The target is the gamma subunit of a bacterial 2-oxoglutarate oxidoreductase, possibly a single domain of it. Its binding site comprises a beta strand, neighbouring helices and several loops.

Target sequence: MLTKCMFSGSGGQGSALMAKLVCLASIKEGLKVVMTQTYGIEQRGGDSTAYVIVSDGPIGSPIVEKDATVAVALSKSIYDLCFEGTAPGGTLFCNTSLVEEPRAPEGFVQVGLPVSDMAMEAGSVRSANMVMLGAVLARTGLLKLETVEQVLTETMGAKKPALLEMNIKALHTGYEAGLKG

The binder is a nanobody, which starts as: EVQLLESGGGEVQPGGSLRLSCAASGFTVSKSFMSWYRQAPGKQREWVSTILPFGFPVYAESVKGRFTISRDNAKNTLYLQMSSLRAEDTAVYYCAKGNIFVFGVDNPDLGVDYWGQGTLVTVKP

Residues are numbered sequentially along each chain, not by an antibody scheme. All structures and outcomes below are computed predictions, plausible but untested by experiment.

In the starting model, the binder's CDR3 loop runs alongside the target strand, with binder N99, F101 and F103 making backbone hydrogen bonds to target Q37, M35 and V33, respectively. The CDR1 and CDR2 loops add side-chain contacts. Every edit is made in the binder, on the running best.

The first design combines F to Q at position 33 with F to I at position 103, and is predicted to be a weaker binder than the start. In CDR1, binder F33 lies against target M35 and Q37, while in CDR3 F103 rests on target I27. The variant cannot be placed reliably, so its contacts are unknown. Removing two rings probably costs nonpolar contact, but neither edit can be singled out.

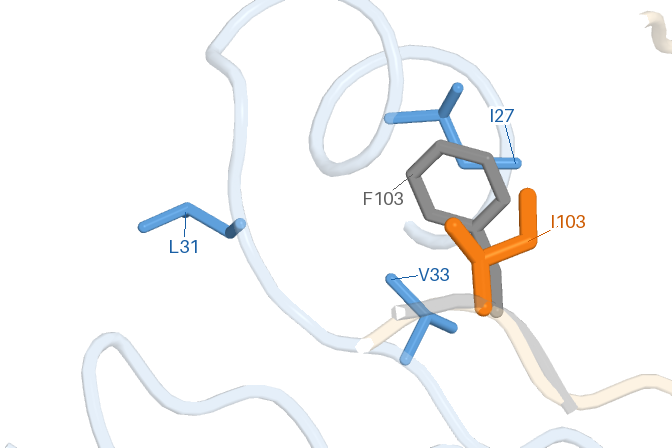
F to I at position 103, overlaid on the earlier pose, with the old side chain gray, the new one orange and target I27, L31 and V33 blue. Throughout, dashed lines are the polar contacts of just the one model drawn; the text follows the consensus of the predictions, so the two can differ.

Modelling of P to F at position 53 places it far above the running best. The CDR2 proline only grazes target Q37, whereas the phenylalanine lies against target K20, C23 and L24 on a helix and M35 on the strand. Binder F54 also gains contact with target L17 and T155, and binder N99 with target Q37. The ring appears to fill a hydrophobic recess between helix and strand, and the edit is carried forward.

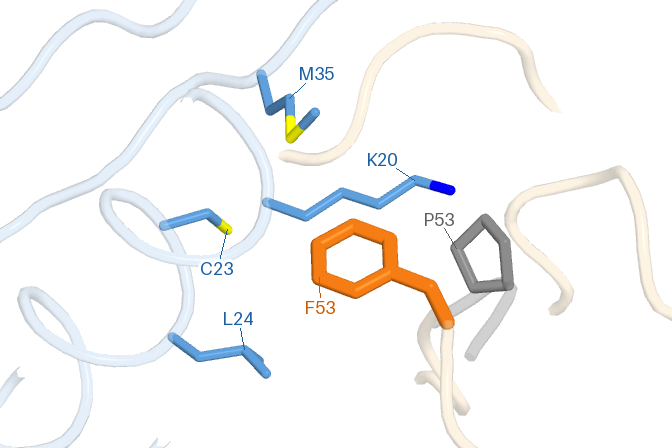
P to F at position 53, in the new pose, with target K20, C23, L24 and M35.

For F to V at position 101 with V to E at position 102, the predicted result is a large loss of binding. In the running best, binder F101 contacts target C23 and I27, and binder V102 contacts target V34. No dependable pose emerges for the variant. A charge beside a nonpolar residue and a shortened side chain could each unsettle the paired strands.

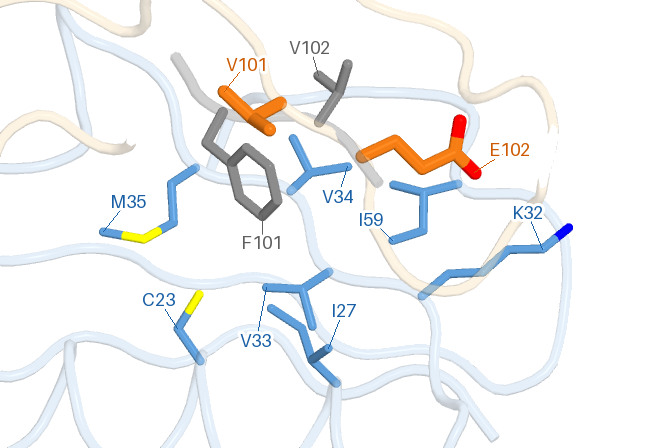
F to V at position 101 and V to E at position 102, near target C23, I27, V34 and M35.

Built with S to Y at position 32, the next design is expected to bind much more weakly. The CDR1 serine only brushes target Q37, and the tyrosine finds no lasting partner. Meanwhile binder F53 leaves target K20, C23 and L24 for Q37, suggesting that the added bulk acts indirectly by displacing CDR2 from the helix.

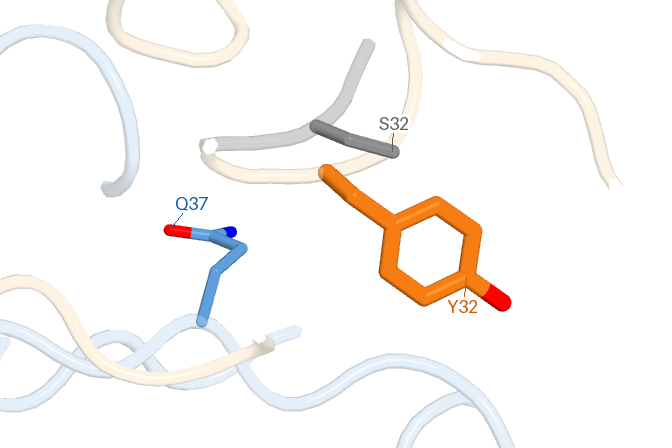
S to Y at position 32, with target Q37.

Computation puts F to W at position 53 with V to Y at position 105 far below the running best. The tryptophan gives up the recess to contact target A16 and hydrogen bond with target Q37. Binder F54 loses target L17 and T155, and binder N99 loses its backbone bond. In CDR3, the tyrosine keeps the valine's contact with target I59, adds target K32 and hydrogen bonds to the backbone of target G57. The likelier cause is a tryptophan too large for the recess, although the edits are not separated.

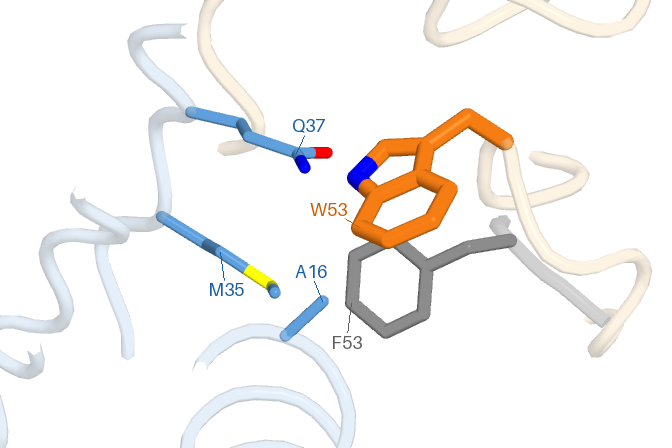
F to W at position 53, in the new pose, with target A16, M35 and Q37.

With N to R at position 99, modelled binding shows a large loss. The backbone bond to target Q37 survives, but the asparagine's additional contact with that residue goes. So small a change hardly explains the result; arginine's length or charge may be unwelcome here.

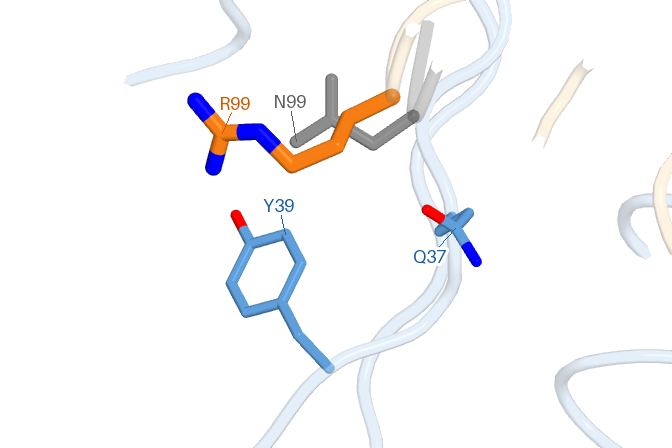
N to R at position 99, with target Q37 and Y39.

The design carrying I to V at position 100 and F to L at position 101 is predicted to be the weaker binder. Either residue at 100 only skims target V34, M35 and T36. Binder L101 retains the backbone bond to target M35 but no longer reaches C23 and I27, and binder V102 slips from target V34. Looser packing along the strand may be responsible, with no clear share for either edit.

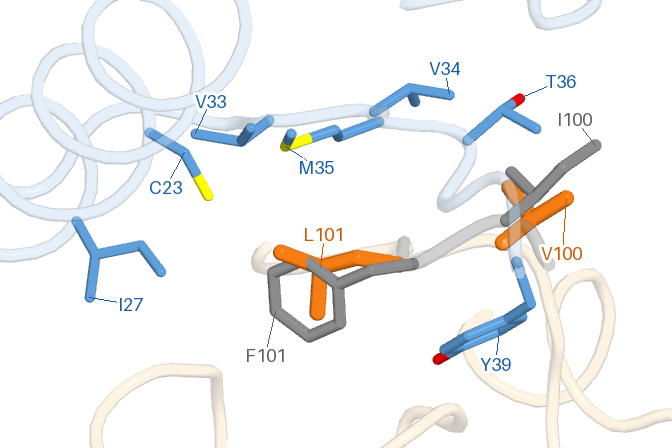
I to V at position 100 and F to L at position 101, near target C23, I27, M35 and T36.

Prediction ranks S to R at position 32 with F to D at position 33 far below the running best. Beforehand, binder F33 leans on target Q37, which binder S32 scarcely reaches; afterwards, the binder's placement is uncertain. Losing the ring, crowding position 32 or introducing charges into CDR1 could each contribute.

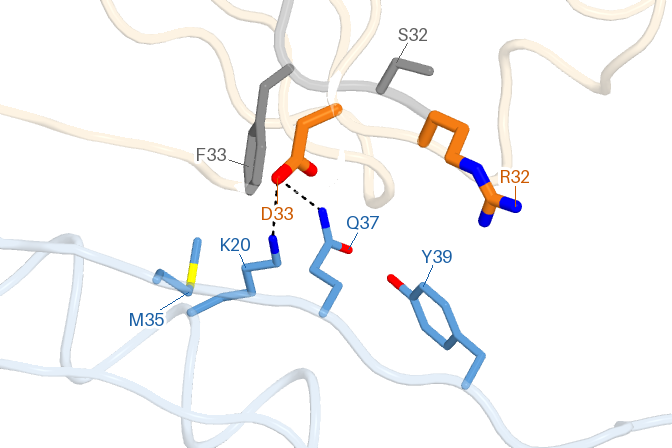
S to R at position 32 and F to D at position 33, with target K20, M35, Q37 and Y39.

For F to N at position 53 with N to P at position 99, the computed result is a large loss. Binder N53 makes only glancing contact with target Q37, and binder F54 parts from target L17 and T155. The proline preserves the backbone bond to target Q37, so the vacated recess is the more likely explanation.

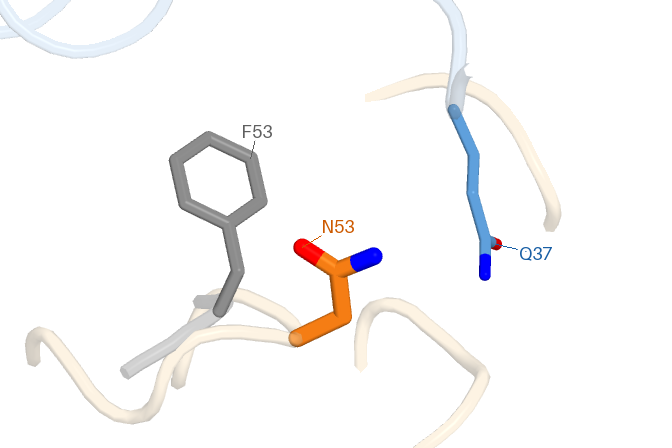
F to N at position 53, in the new pose, with target Q37.

The design with L to Y at position 110 is predicted to bind about as well as the running best, and is not adopted. Both side chains rest on target P62. This CDR3 contact seems to accept either, with no evident use for the ring or hydroxyl.

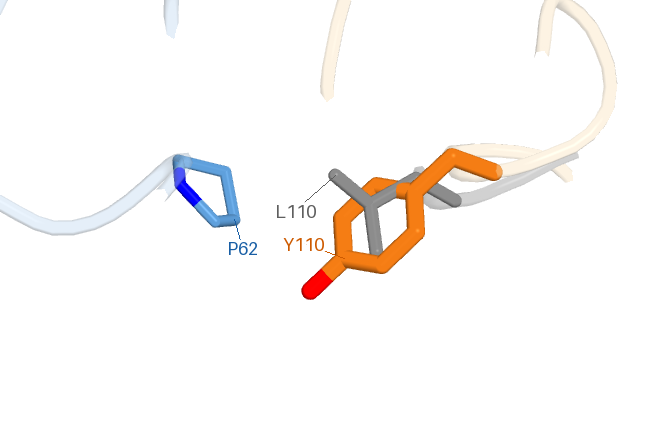
L to Y at position 110, with target P62.

Modelling of F to N at position 53 alone places it far below the running best. The asparagine again abandons the helix and hardly reaches target Q37, and binder F54 loses target L17 and T155. A new hydrogen bond from binder N99 to target Y39 does not compensate. A short polar side chain presumably cannot replace the buried ring.

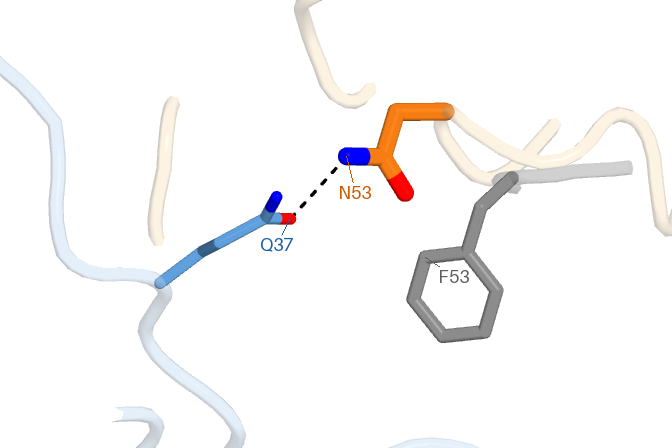
F to N at position 53 as a single edit, in the new pose, with target Q37.

With F to D at position 103, the expected result is a loss of binding. The backbone bond to target V33 remains, but contact with target I27 disappears. Aspartate is probably too short and too polar to cover that isoleucine.

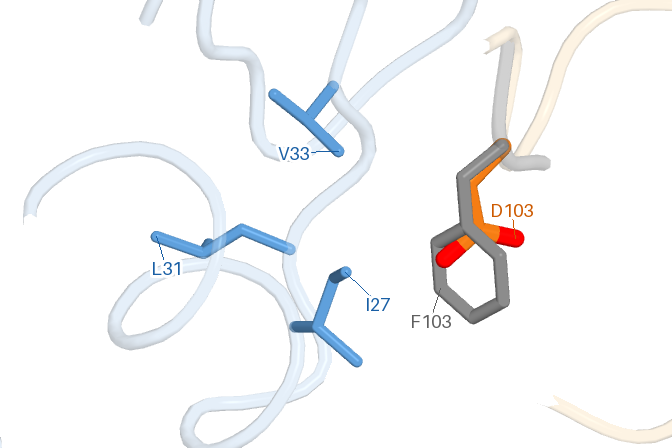
F to D at position 103, with target I27, L31 and V33.

Built with F to G at position 53, the design is a much weaker binder in the model. Glycine makes no persistent target contact, and binder F56 replaces F54 against target T155. With no side chain, the position has nothing to offer the recess.

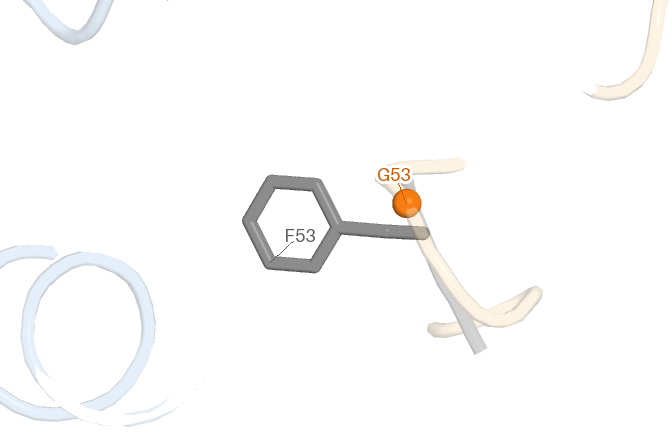
F to G at position 53, in the new pose, with no target residue near enough to draw.

Computation places F to Q at position 53 far below the running best. Glutamine lies against target Q37 instead of the helix, and binder F54 loses target L17, K20 and T155. Binder F56 picks up the latter two without rescuing the design. Length alone seems insufficient without a nonpolar ring of the proper size.

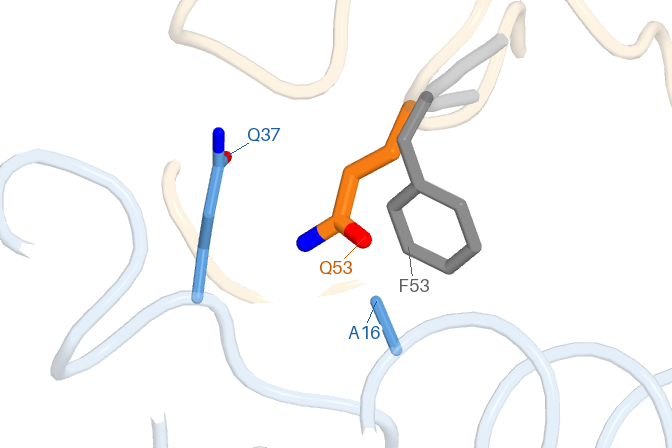
F to Q at position 53, in the new pose, with target A16 and Q37.

For N to P at position 99 alone, the predicted result is parity, and the running best stands. The backbone bond to target Q37 persists, presumably through the binder's carbonyl, since proline has no amide hydrogen. Proline sheds the same contact that arginine did, which suggests that arginine's penalty comes from its own side chain.

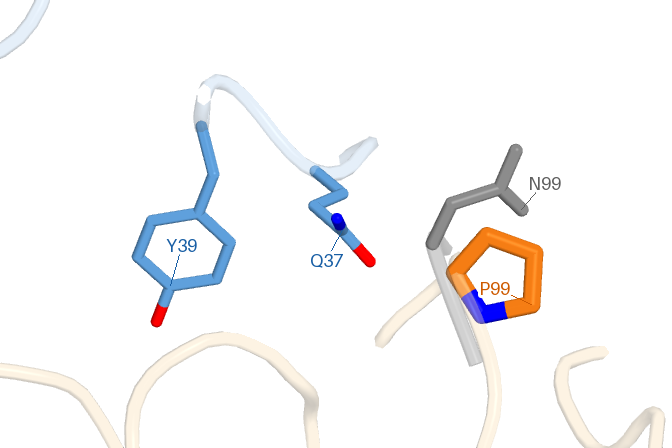
N to P at position 99, with target Q37 and Y39.

The design pairing V to Y at position 102 with V to F at position 105 is predicted to be the stronger binder. Binder Y102 keeps the contact with target V34, while binder F105 extends beyond target I59 to K32 and V34. A ring bridging the target's strand and loop plausibly buries more surface, though the gain belongs to the pair. Both edits are carried forward.

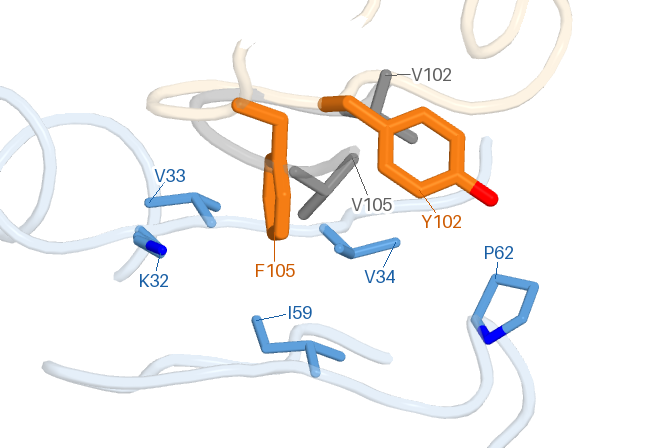
V to Y at position 102 and V to F at position 105, near target K32, V34 and I59.

Modelling of N to P at position 99 with F to L at position 101 places it above the running best, and both edits are kept. The backbone bonds to target Q37 and M35 remain, while the leucine gives up target C23 and I27, so the contacts do not explain the gain. Proline may stiffen the loop favorably, but it was neutral earlier and the leucine was part of a losing pair, so context seems to matter.

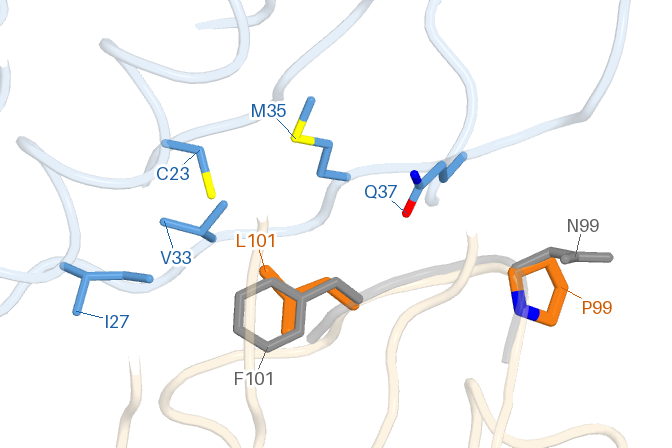
N to P at position 99 and F to L at position 101, near target C23, I27, M35 and Q37.

With Y to M at position 102, computed binding is about level with the running best, and the tyrosine stays. Methionine only brushes target V33 and V34, where tyrosine rests firmly on V34, and binder V58 gains contact with target I27. A ring at 102 therefore appears dispensable.

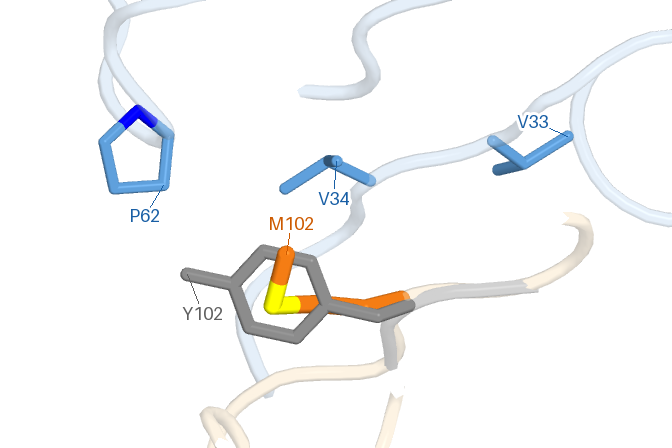
Y to M at position 102, with target V33, V34 and P62.

The best design overall carries F53, P99, L101, Y102 and F105. It has a confidently modelled interface and is predicted to bind far better than the start.

Final sequence: EVQLLESGGGEVQPGGSLRLSCAASGFTVSKSFMSWYRQAPGKQREWVSTILFFGFPVYAESVKGRFTISRDNAKNTLYLQMSSLRAEDTAVYYCAKGPILYFGFDNPDLGVDYWGQGTLVTVKP

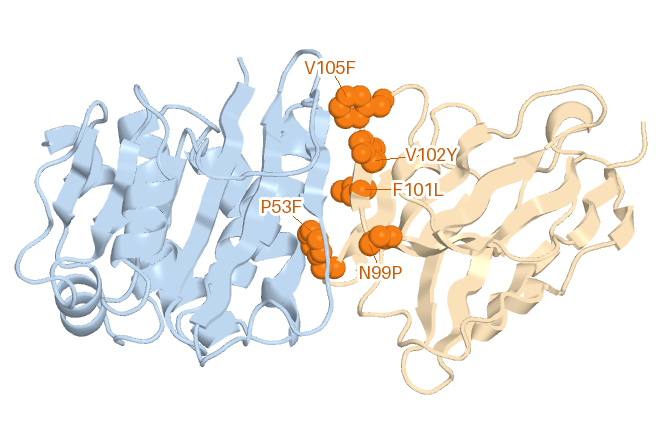
The final complex, with the target pale blue, the binder pale orange and side chains that differ from the start as orange spheres.

The predictions favor, above all, phenylalanine at binder position 53, set among target K20, C23, L24 and M35 and supported by binder F54 on the helices. They also favor a CDR3 whose backbone pairs with target Q37, M35 and V33 through positions 99, 101 and 103. Along it, 99 accepts asparagine or proline, 101 phenylalanine or, in a suitable context, leucine, and 102 valine, tyrosine or methionine. Phenylalanine is preferred at 103, against target I27, and probably at 105, across target K32, V34 and I59. The models argue against small, polar or oversized residues at 53, bulk at 32, arginine at 99 and aspartate at 103. Less certainly, because these come only in paired edits, they also disfavor glutamate at 102 and the loss of binder F33.